# Exploring a minibinder against an Ochrophyta dynein light chain

The target, a dynein light chain from Ochrophyta: MAEESTSEEKEVSRKVCLHRVEVPVAIKDAAILAADAAMDKYSTEKDVATDLKRIFDVAYGGTWHCVVGANYGSSITHQTTSLLFFQLDQAHVLIFCSDTPSKC

The starting binder, 70 residues long: SNYRKETVNLFSLKIIFYIPKDEPFTKKKVRSNFYDILQAAYRLKEEGESSLTIKLKGFKEPVTIRLEKQ

Co-folded model of the target and the binder:
Amino acid sequence: MAEESTSEEKEVSRKVCLHRVEVPVAIKDAAILAADAAMDKYSTEKDVATDLKRIFDVAYGGTWHCVVGANYGSSITHQTTSLLFFQLDQAHVLIFCSDTPSKC
Amino acid sequence: SNYRKETVNLFSLKIIFYIPKDEPFTKKKVRSNFYDILQAAYRLKEEGESSLTIKLKGFKEPVTIRLEKQ
């Protein structure tokens, strides 16, 4: 009787669709997990975005921004290797780092 | 040996957990720790360490993890 357990079916409960991945794979994976967890924890898009921004500021430094919504356009300027845009179910998540004169 | 192996696939990573034989290993406990597990796993991959021992929520003692070789 095998006691080893394999959990390979779902990293997250929601359907993931990647749109723009201009971050290292470690950051992309972390963002997907963090977003899925935040959407379980919070009921508003604003609270999810706030949680993700806080997590990224702490984990990676710099000044990060997050937009969460079902349908929107965006035009932003960001630091090299610091933009991620993906979808969990119907929610579009945009995460990026801005530059400041003293940091980033 | 008081430990058993539990394997979790997380994105492209196959992560082996060494868990005390009498301690539960559930999807809920793993899921609540996904962020910390992922950070440790990518540290193993990028820094070439053979194992890491990390403190995880819901586990009695720090848990040792390794990456399964591809």

The site on the target is mostly helical. V25, A26, D29, A30, I32, L33 and A34 form one stretch, I55, A59 and Y60 form another, and E11 and V12 lie in a loop. Much of this surface is nonpolar, with acidic side chains at E11 and D29.

All structures and outcomes here come from computation, and none is measured. Each candidate is built from, and compared with, the best design so far, called the working design.

## F34R

F34 lies in the helix of the starting binder, which has no reliable placement on the target. Does F34R improve predicted binding?

Yes, greatly, and the candidate becomes the working design. R34 hydrogen-bonds to the backbone of target E11, rests against L33 and forms a salt bridge with D36. Arginine probably suits this spot because its long stem can cover a nonpolar residue while its tip donates hydrogen bonds, which phenylalanine cannot.

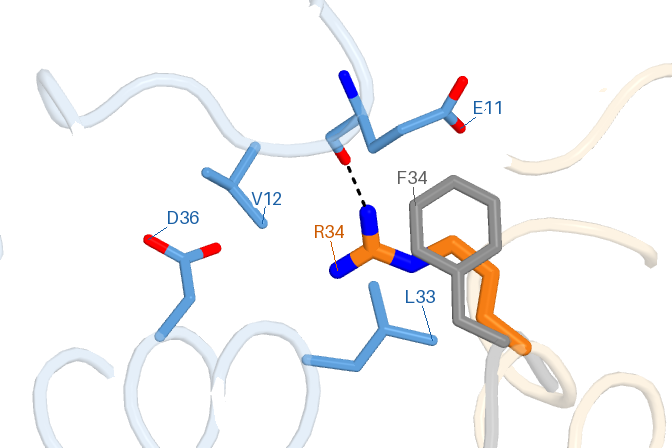
F34R near target E11, V12, L33 and D36, with the old side chain gray, the new one orange and target residues blue. Throughout, dashed lines are the polar contacts of just the one model drawn; the text counts only contacts that most of the models share.

## R66E

Binder R66, on the fourth strand, has no consistent contact with the target. What's the verdict on R66E?

Neutral: predicted binding is about the same, and the working design stays. E66 makes no lasting contact either. The salt bridge from binder R34 to target D36 disappears, suggesting that it is dispensable.

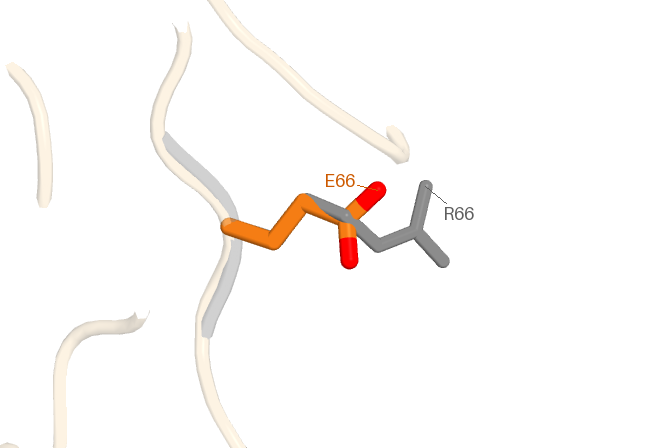
R66E in an overlay, with no target residue close enough to draw.

## F11Y/R31Q/R34W

Binder F11, in a loop, makes a backbone hydrogen bond to target E11 and nestles against E11, D29, I32 and L33. Binder R31 grazes target E11, while R34 reaches E11, L33 and D36. Which is predicted to bind more tightly, F11Y/R31Q/R34W or the working design?

The working design, by far. The candidate has no dependable pose. Losing the arginine at 34 is a plausible cause, though the three replacements cannot be separated.

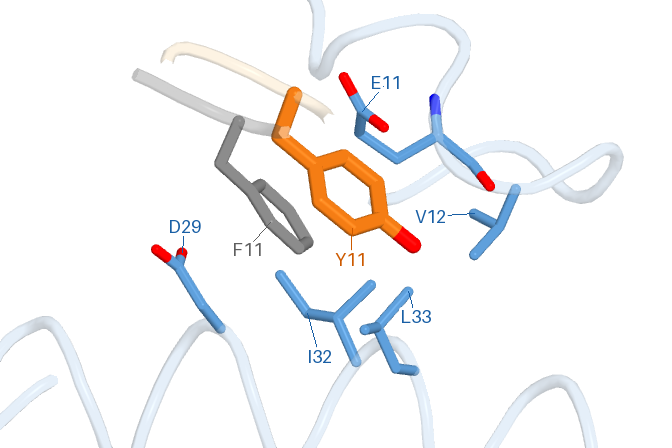
F11Y in an overlay beside target E11, V12, D29, I32 and L33.

## L38V/Q39N/E46Q

Along the binder helix, L38 lies against target D29, A30 and L33, Q39 hydrogen-bonds to Y60, and E46 just brushes A26. Is L38V/Q39N/E46Q worth synthesizing for tighter binding?

No, it is expected to bind far worse, and the model cannot place it with confidence. Valine and asparagine are each a carbon shorter than the residues they replace and may fall short of their partners, but no single replacement is isolated.

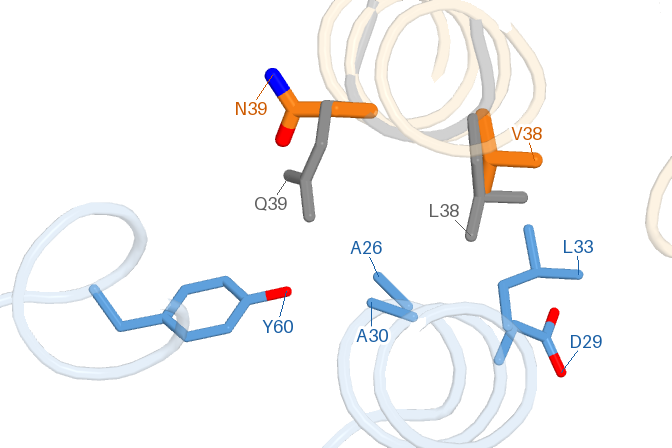
L38V and Q39N in an overlay with target A26, D29, A30, L33 and Y60.

## Q39E/Y42R/E46L

Binder Y42 covers target V25, A26 and D29 and hydrogen-bonds to D29. Binder Q39 bonds to target Y60, and E46 skims A26. Is predicted binding lower or higher after Q39E/Y42R/E46L?

Much lower, with no well-defined complex. Arginine could in principle pair with target D29, but it gives up the ring lying over V25 and A26. The other two replacements may matter as much.

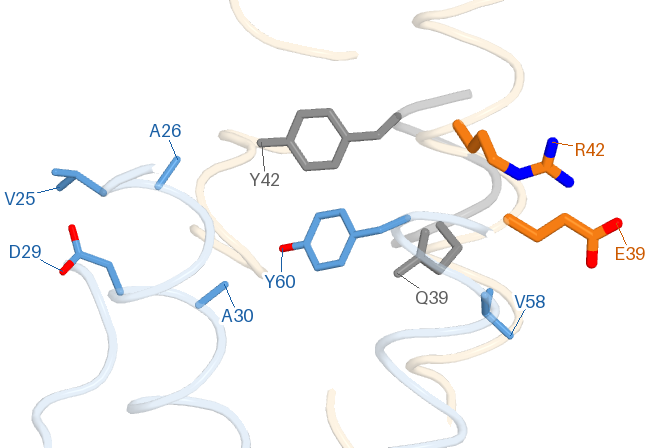
Y42R and Q39E near target V25, A26, D29, A30, V58 and Y60.

## E46N

Binder E46 has only a glancing contact with target A26. Should E46N go into an affinity-maturation round?

No, it is predicted to undermine binding severely, leaving no reliable pose. So light a contact does not explain this. The result also means that position 46 could contribute to the losses of the two preceding candidates.

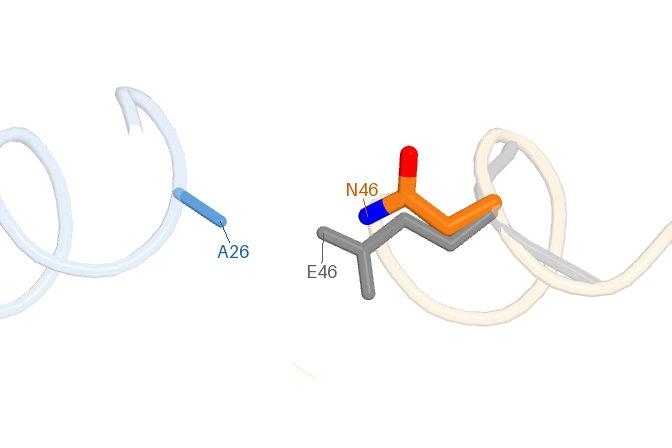
E46N in an overlay beside target A26.

## R34H/Y35H/E46Y

Binder Y35 sits against target A30, A34 and I55. Binder R34 engages target E11, L33 and D36, and E46 grazes A26. Does R34H/Y35H/E46Y improve predicted binding?

No, it makes it far worse, and the placement becomes uncertain. Histidine lacks arginine's reach and offers less nonpolar surface than tyrosine, though any of the three replacements could be responsible.

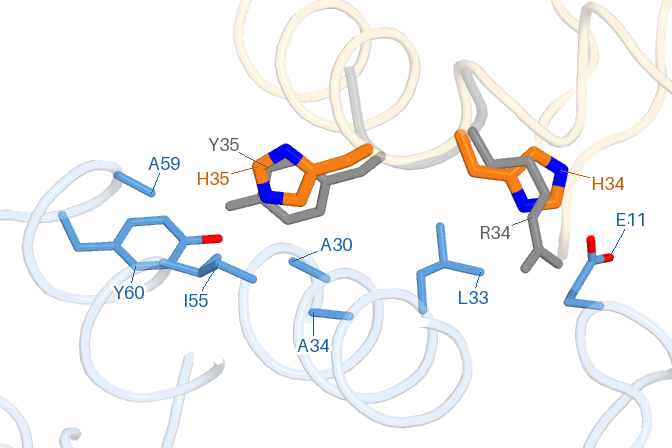
Y35H and R34H in an overlay with target E11, A30, L33, A34, I55 and Y60.

## Y35E

The ring of binder Y35 covers a nonpolar patch made by target A30, A34 and I55. What's the verdict on Y35E?

Unfavourable, with much weaker predicted binding and no settled pose. Burying a carboxylate against alanines and isoleucine would strip it of water without supplying a partner, which is the likely cost.

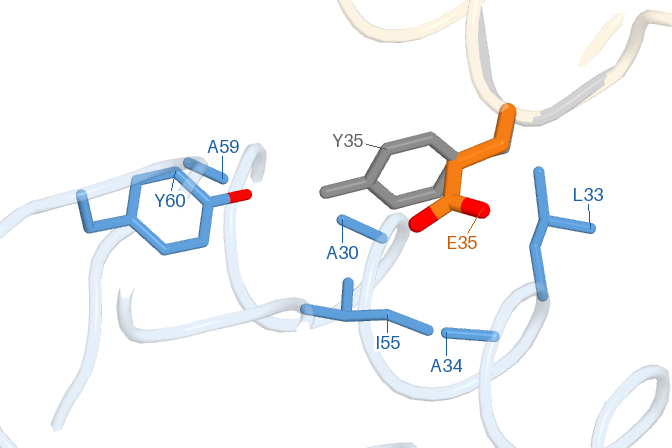
Y35E in an overlay facing target A30, L33, A34, I55, A59 and Y60.

## F11N

Binder F11 touches target E11, D29, I32 and L33, and its backbone hydrogen-bonds to E11. Which does the model expect to bind more tightly, F11N or the working design?

The working design, by a wide margin; the candidate finds no convincing position. Asparagine could still make the backbone bond, so the loss probably reflects the missing ring against target I32 and L33.

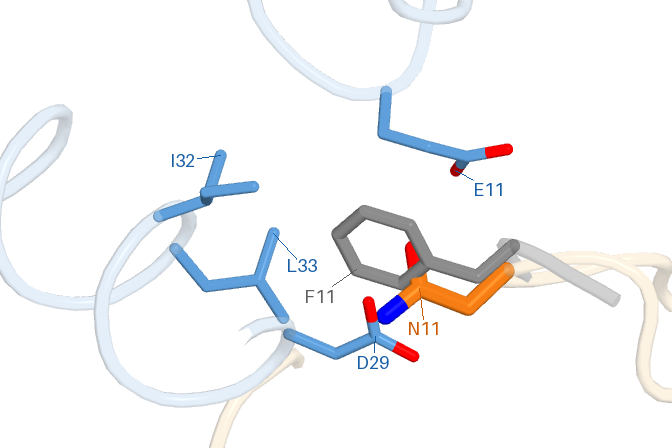
F11N in an overlay with target E11, D29, I32 and L33.

## K29E

Binder K29 is in the helix and makes no persistent contact with the target. Is K29E worth synthesizing for tighter binding?

No, predicted binding is plainly worse. E29 has no steady partner either, so the contacts offer no explanation. Extra negative charge near an acidic site is one possibility.

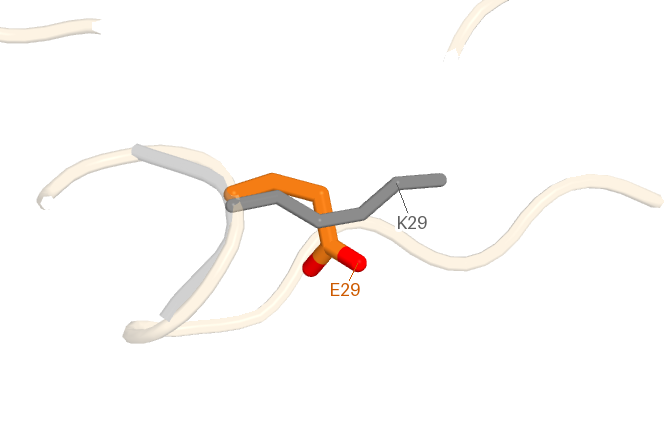
K29E in an overlay, with no target residue near enough to show.

## L38M

Binder L38 fits against target D29, A30 and L33, in the middle of the interface. Is computed binding lower or higher after L38M?

Far lower, and the pose is no longer dependable. Methionine is nonpolar and similar in size, but unbranched and more flexible, so this position seems to need leucine's particular shape.

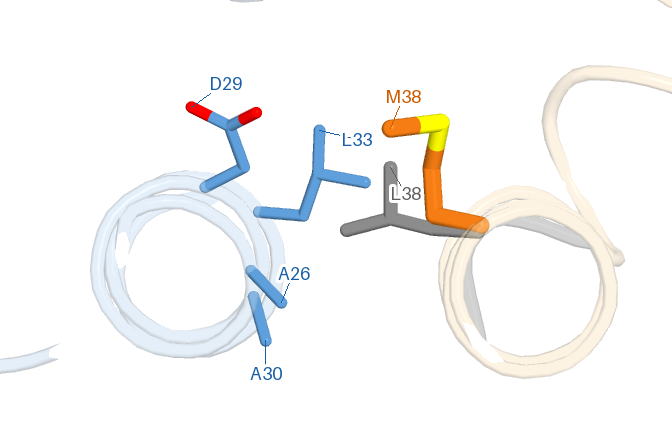
L38M in an overlay with target A26, D29, A30 and L33.

## R31K/Y42F/E46D

Binder R31 and E46 lightly touch target E11 and A26, respectively. Binder Y42 lies over target V25, A26 and D29, with a hydrogen bond to D29. Should R31K/Y42F/E46D go into affinity maturation?

No, predicted binding falls sharply and no clear pose emerges, although each replacement is conservative. Phenylalanine lacks the hydroxyl that presumably bonds to target D29, but shortening the sensitive binder E46 could also account for it.

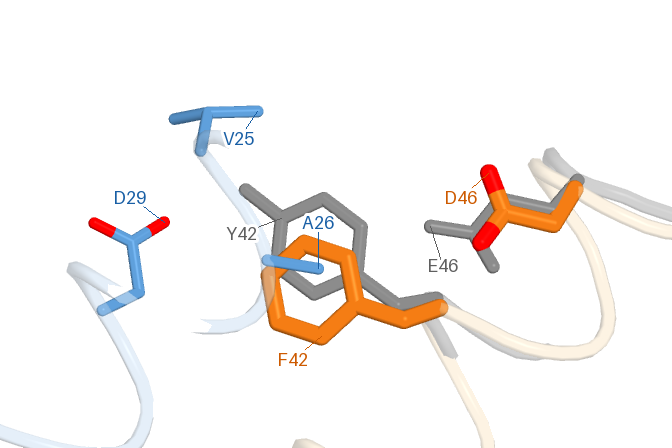
Y42F and E46D in an overlay beside target V25, A26 and D29.

## F11Y/L38I/Y42H

Binder F11, L38 and Y42 all meet target D29. The first two also share target L33, while Y42 extends to V25 and A26. Does F11Y/L38I/Y42H improve modelled binding?

No, it is much worse, with an unreliable placement. Added polarity at 11, shifted branching at 38 and a smaller ring at 42 could each disturb the fit around the target helix.

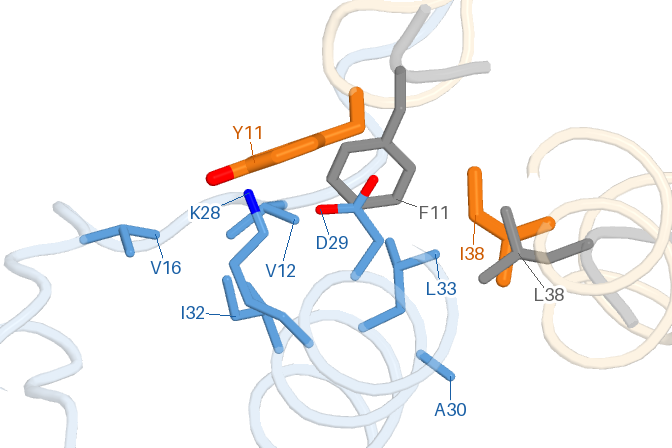
F11Y and L38I near target V12, V16, K28, D29, A30, I32 and L33.

## L38E/Q39F/E46R

Binder L38 contacts target D29, A30 and L33, Q39 bonds to Y60, and E46 brushes A26. What's the verdict on L38E/Q39F/E46R?

Strongly unfavourable for predicted binding, with no trustworthy pose. E38 would put an acid beside target D29, F39 cannot make the side-chain hydrogen bond, and R46 reverses a charge. Their separate effects are unknown.

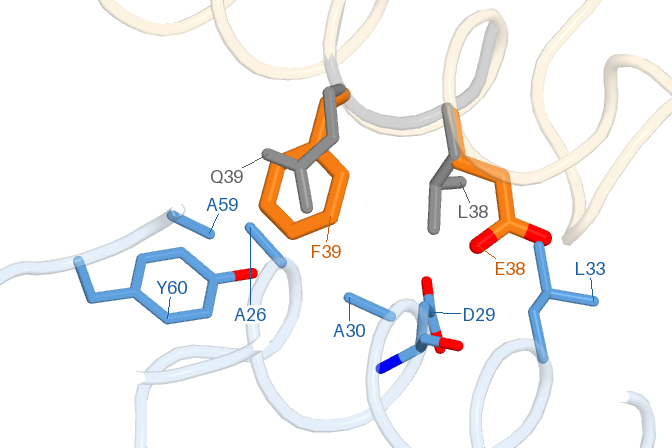
L38E and Q39F in an overlay with target A26, D29, A30, L33, A59 and Y60.

## Y3E/Y35W/R66E

Binder Y3 and R66 lie on strands and make no regular contact with the target, while Y35 rests on target A30, A34 and I55. Which is predicted to bind more tightly, Y3E/Y35W/R66E or the working design?

The candidate, by far, and it becomes the working design with all three replacements. W35 meets the same three target residues, and E3 and E66 have no steady partners. Binder L10 loses its contact with target L33, and R34 loses its salt bridge to target D36.

Tryptophan's broader ring may cover the nonpolar patch more fully. R66E was neutral alone, but Y35W and Y3E are not tested separately, so the gain belongs to the combination.

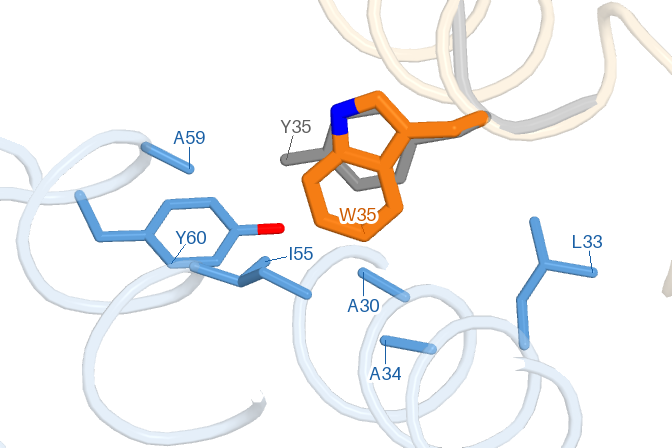
Y35W in an overlay facing target A30, L33, A34, I55, A59 and Y60.

## F11H

Binder F11 keeps its backbone bond to target E11 and its contacts with E11, D29, I32 and L33. Is F11H worth synthesizing for tighter binding?

No, it is expected to bind far worse and has no secure pose. Histidine is aromatic, but smaller and more polar. Together with F11N, this suggests that the position needs a large nonpolar face.

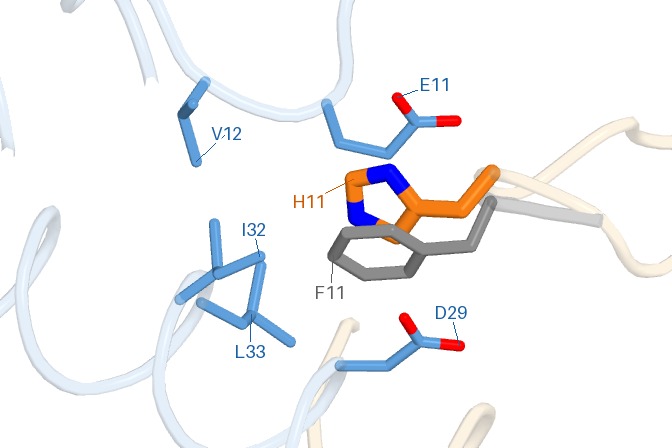
F11H in an overlay with target E11, V12, D29, I32 and L33.

## T7G/R34G/Q39E

Binder T7, on the first strand, has no stable contact with the target. Binder R34 bonds to the backbone of target E11 and leans on L33, and Q39 bonds to Y60. Is predicted binding lower or higher after T7G/R34G/Q39E?

Much lower, and the complex is poorly defined. G34 removes the arginine's contacts, both glycines may loosen the fold, and E39 introduces a charge. None can be singled out.

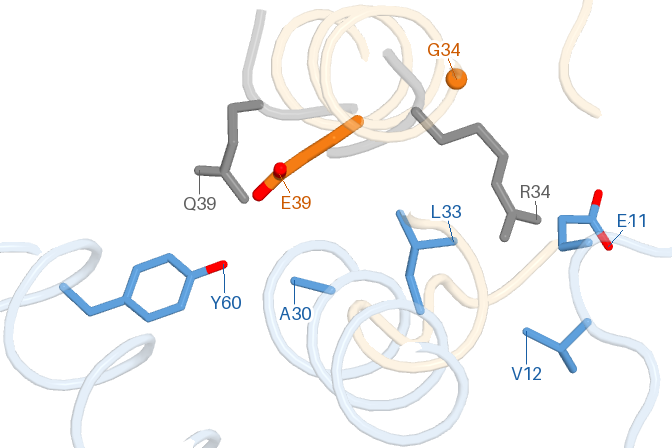
R34G and Q39E in an overlay with target E11, V12, A30, L33 and Y60.

## L38Y

Binder L38 lies close against target D29, A30 and L33. Should L38Y go into affinity maturation?

No, modelled binding drops steeply and the pose becomes doubtful. The ring is probably too bulky here. Since methionine also does poorly, a close match of shape seems to matter more than added surface.

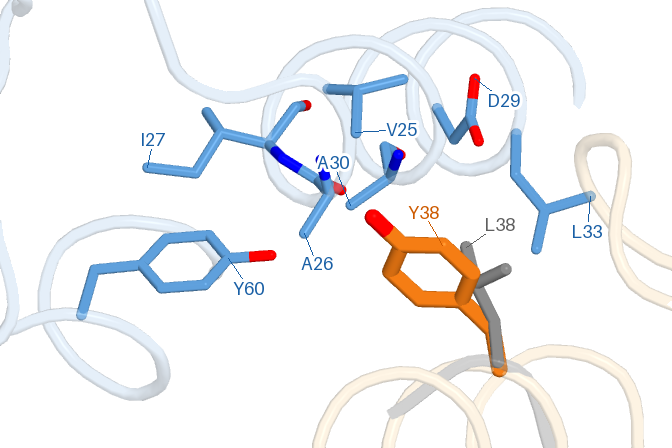
L38Y in an overlay among target V25, A26, I27, D29, A30, L33 and Y60.

## R34E

Binder R34 hydrogen-bonds to the backbone of target E11 and lies along L33. Does R34E improve predicted binding?

No, it makes it far worse, leaving no credible placement. Glutamate cannot donate a hydrogen bond to a backbone carbonyl, and it would bring negative charge near target E11 and D36. Like the original phenylalanine, it lacks the donor that probably anchors this edge.

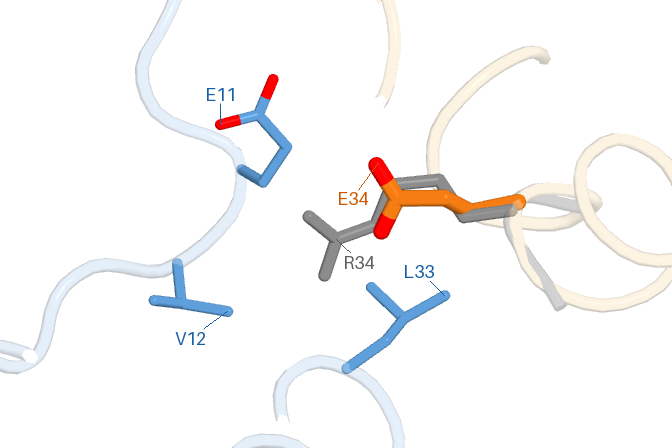
R34E in an overlay beside target E11, V12 and L33.

## What the target wants from a binder

The best design overall carries Y3E/F34R/Y35W/R66E: SNERKETVNLFSLKIIFYIPKDEPFTKKKVRSNRWDILQAAYRLKEEGESSLTIKLKGFKEPVTIELEKQ

It has a confidently modelled interface and is predicted to bind far better than the starting binder.

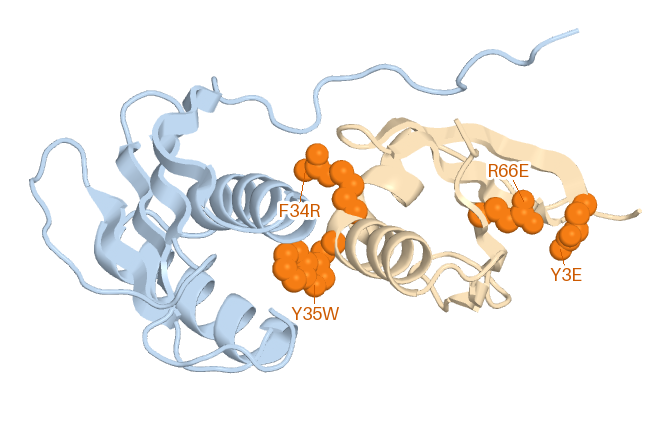
The final complex, with the target pale blue, the binder pale orange and side chains that differ from the start as orange spheres.

The predictions favour a binder helix and loop that together cover the target helix around D29, A30 and L33. At binder position 34 they favour arginine, which lies on target L33 and bonds to the backbone of E11; its salt bridge to D36 appears optional. Position 11 favours a nonpolar ring, phenylalanine, against target I32 and L33, with binder L10 alongside touching target E11. Position 35 favours a large aromatic over target A30, A34 and I55, tryptophan in the best design, and position 38 favours leucine.

Binder Q39 and Y42 supply hydrogen bonds to target Y60 and D29, and the tyrosine also covers V25 and A26. Keeping both is the cautious choice, although neither is changed on its own.

The predictions disfavour smaller polar residues at binder position 11, acids at 34 or 35, and a more flexible or bulkier side chain at 38. They also favour leaving binder E46 and K29 alone, even though these residues make little or no contact with the target.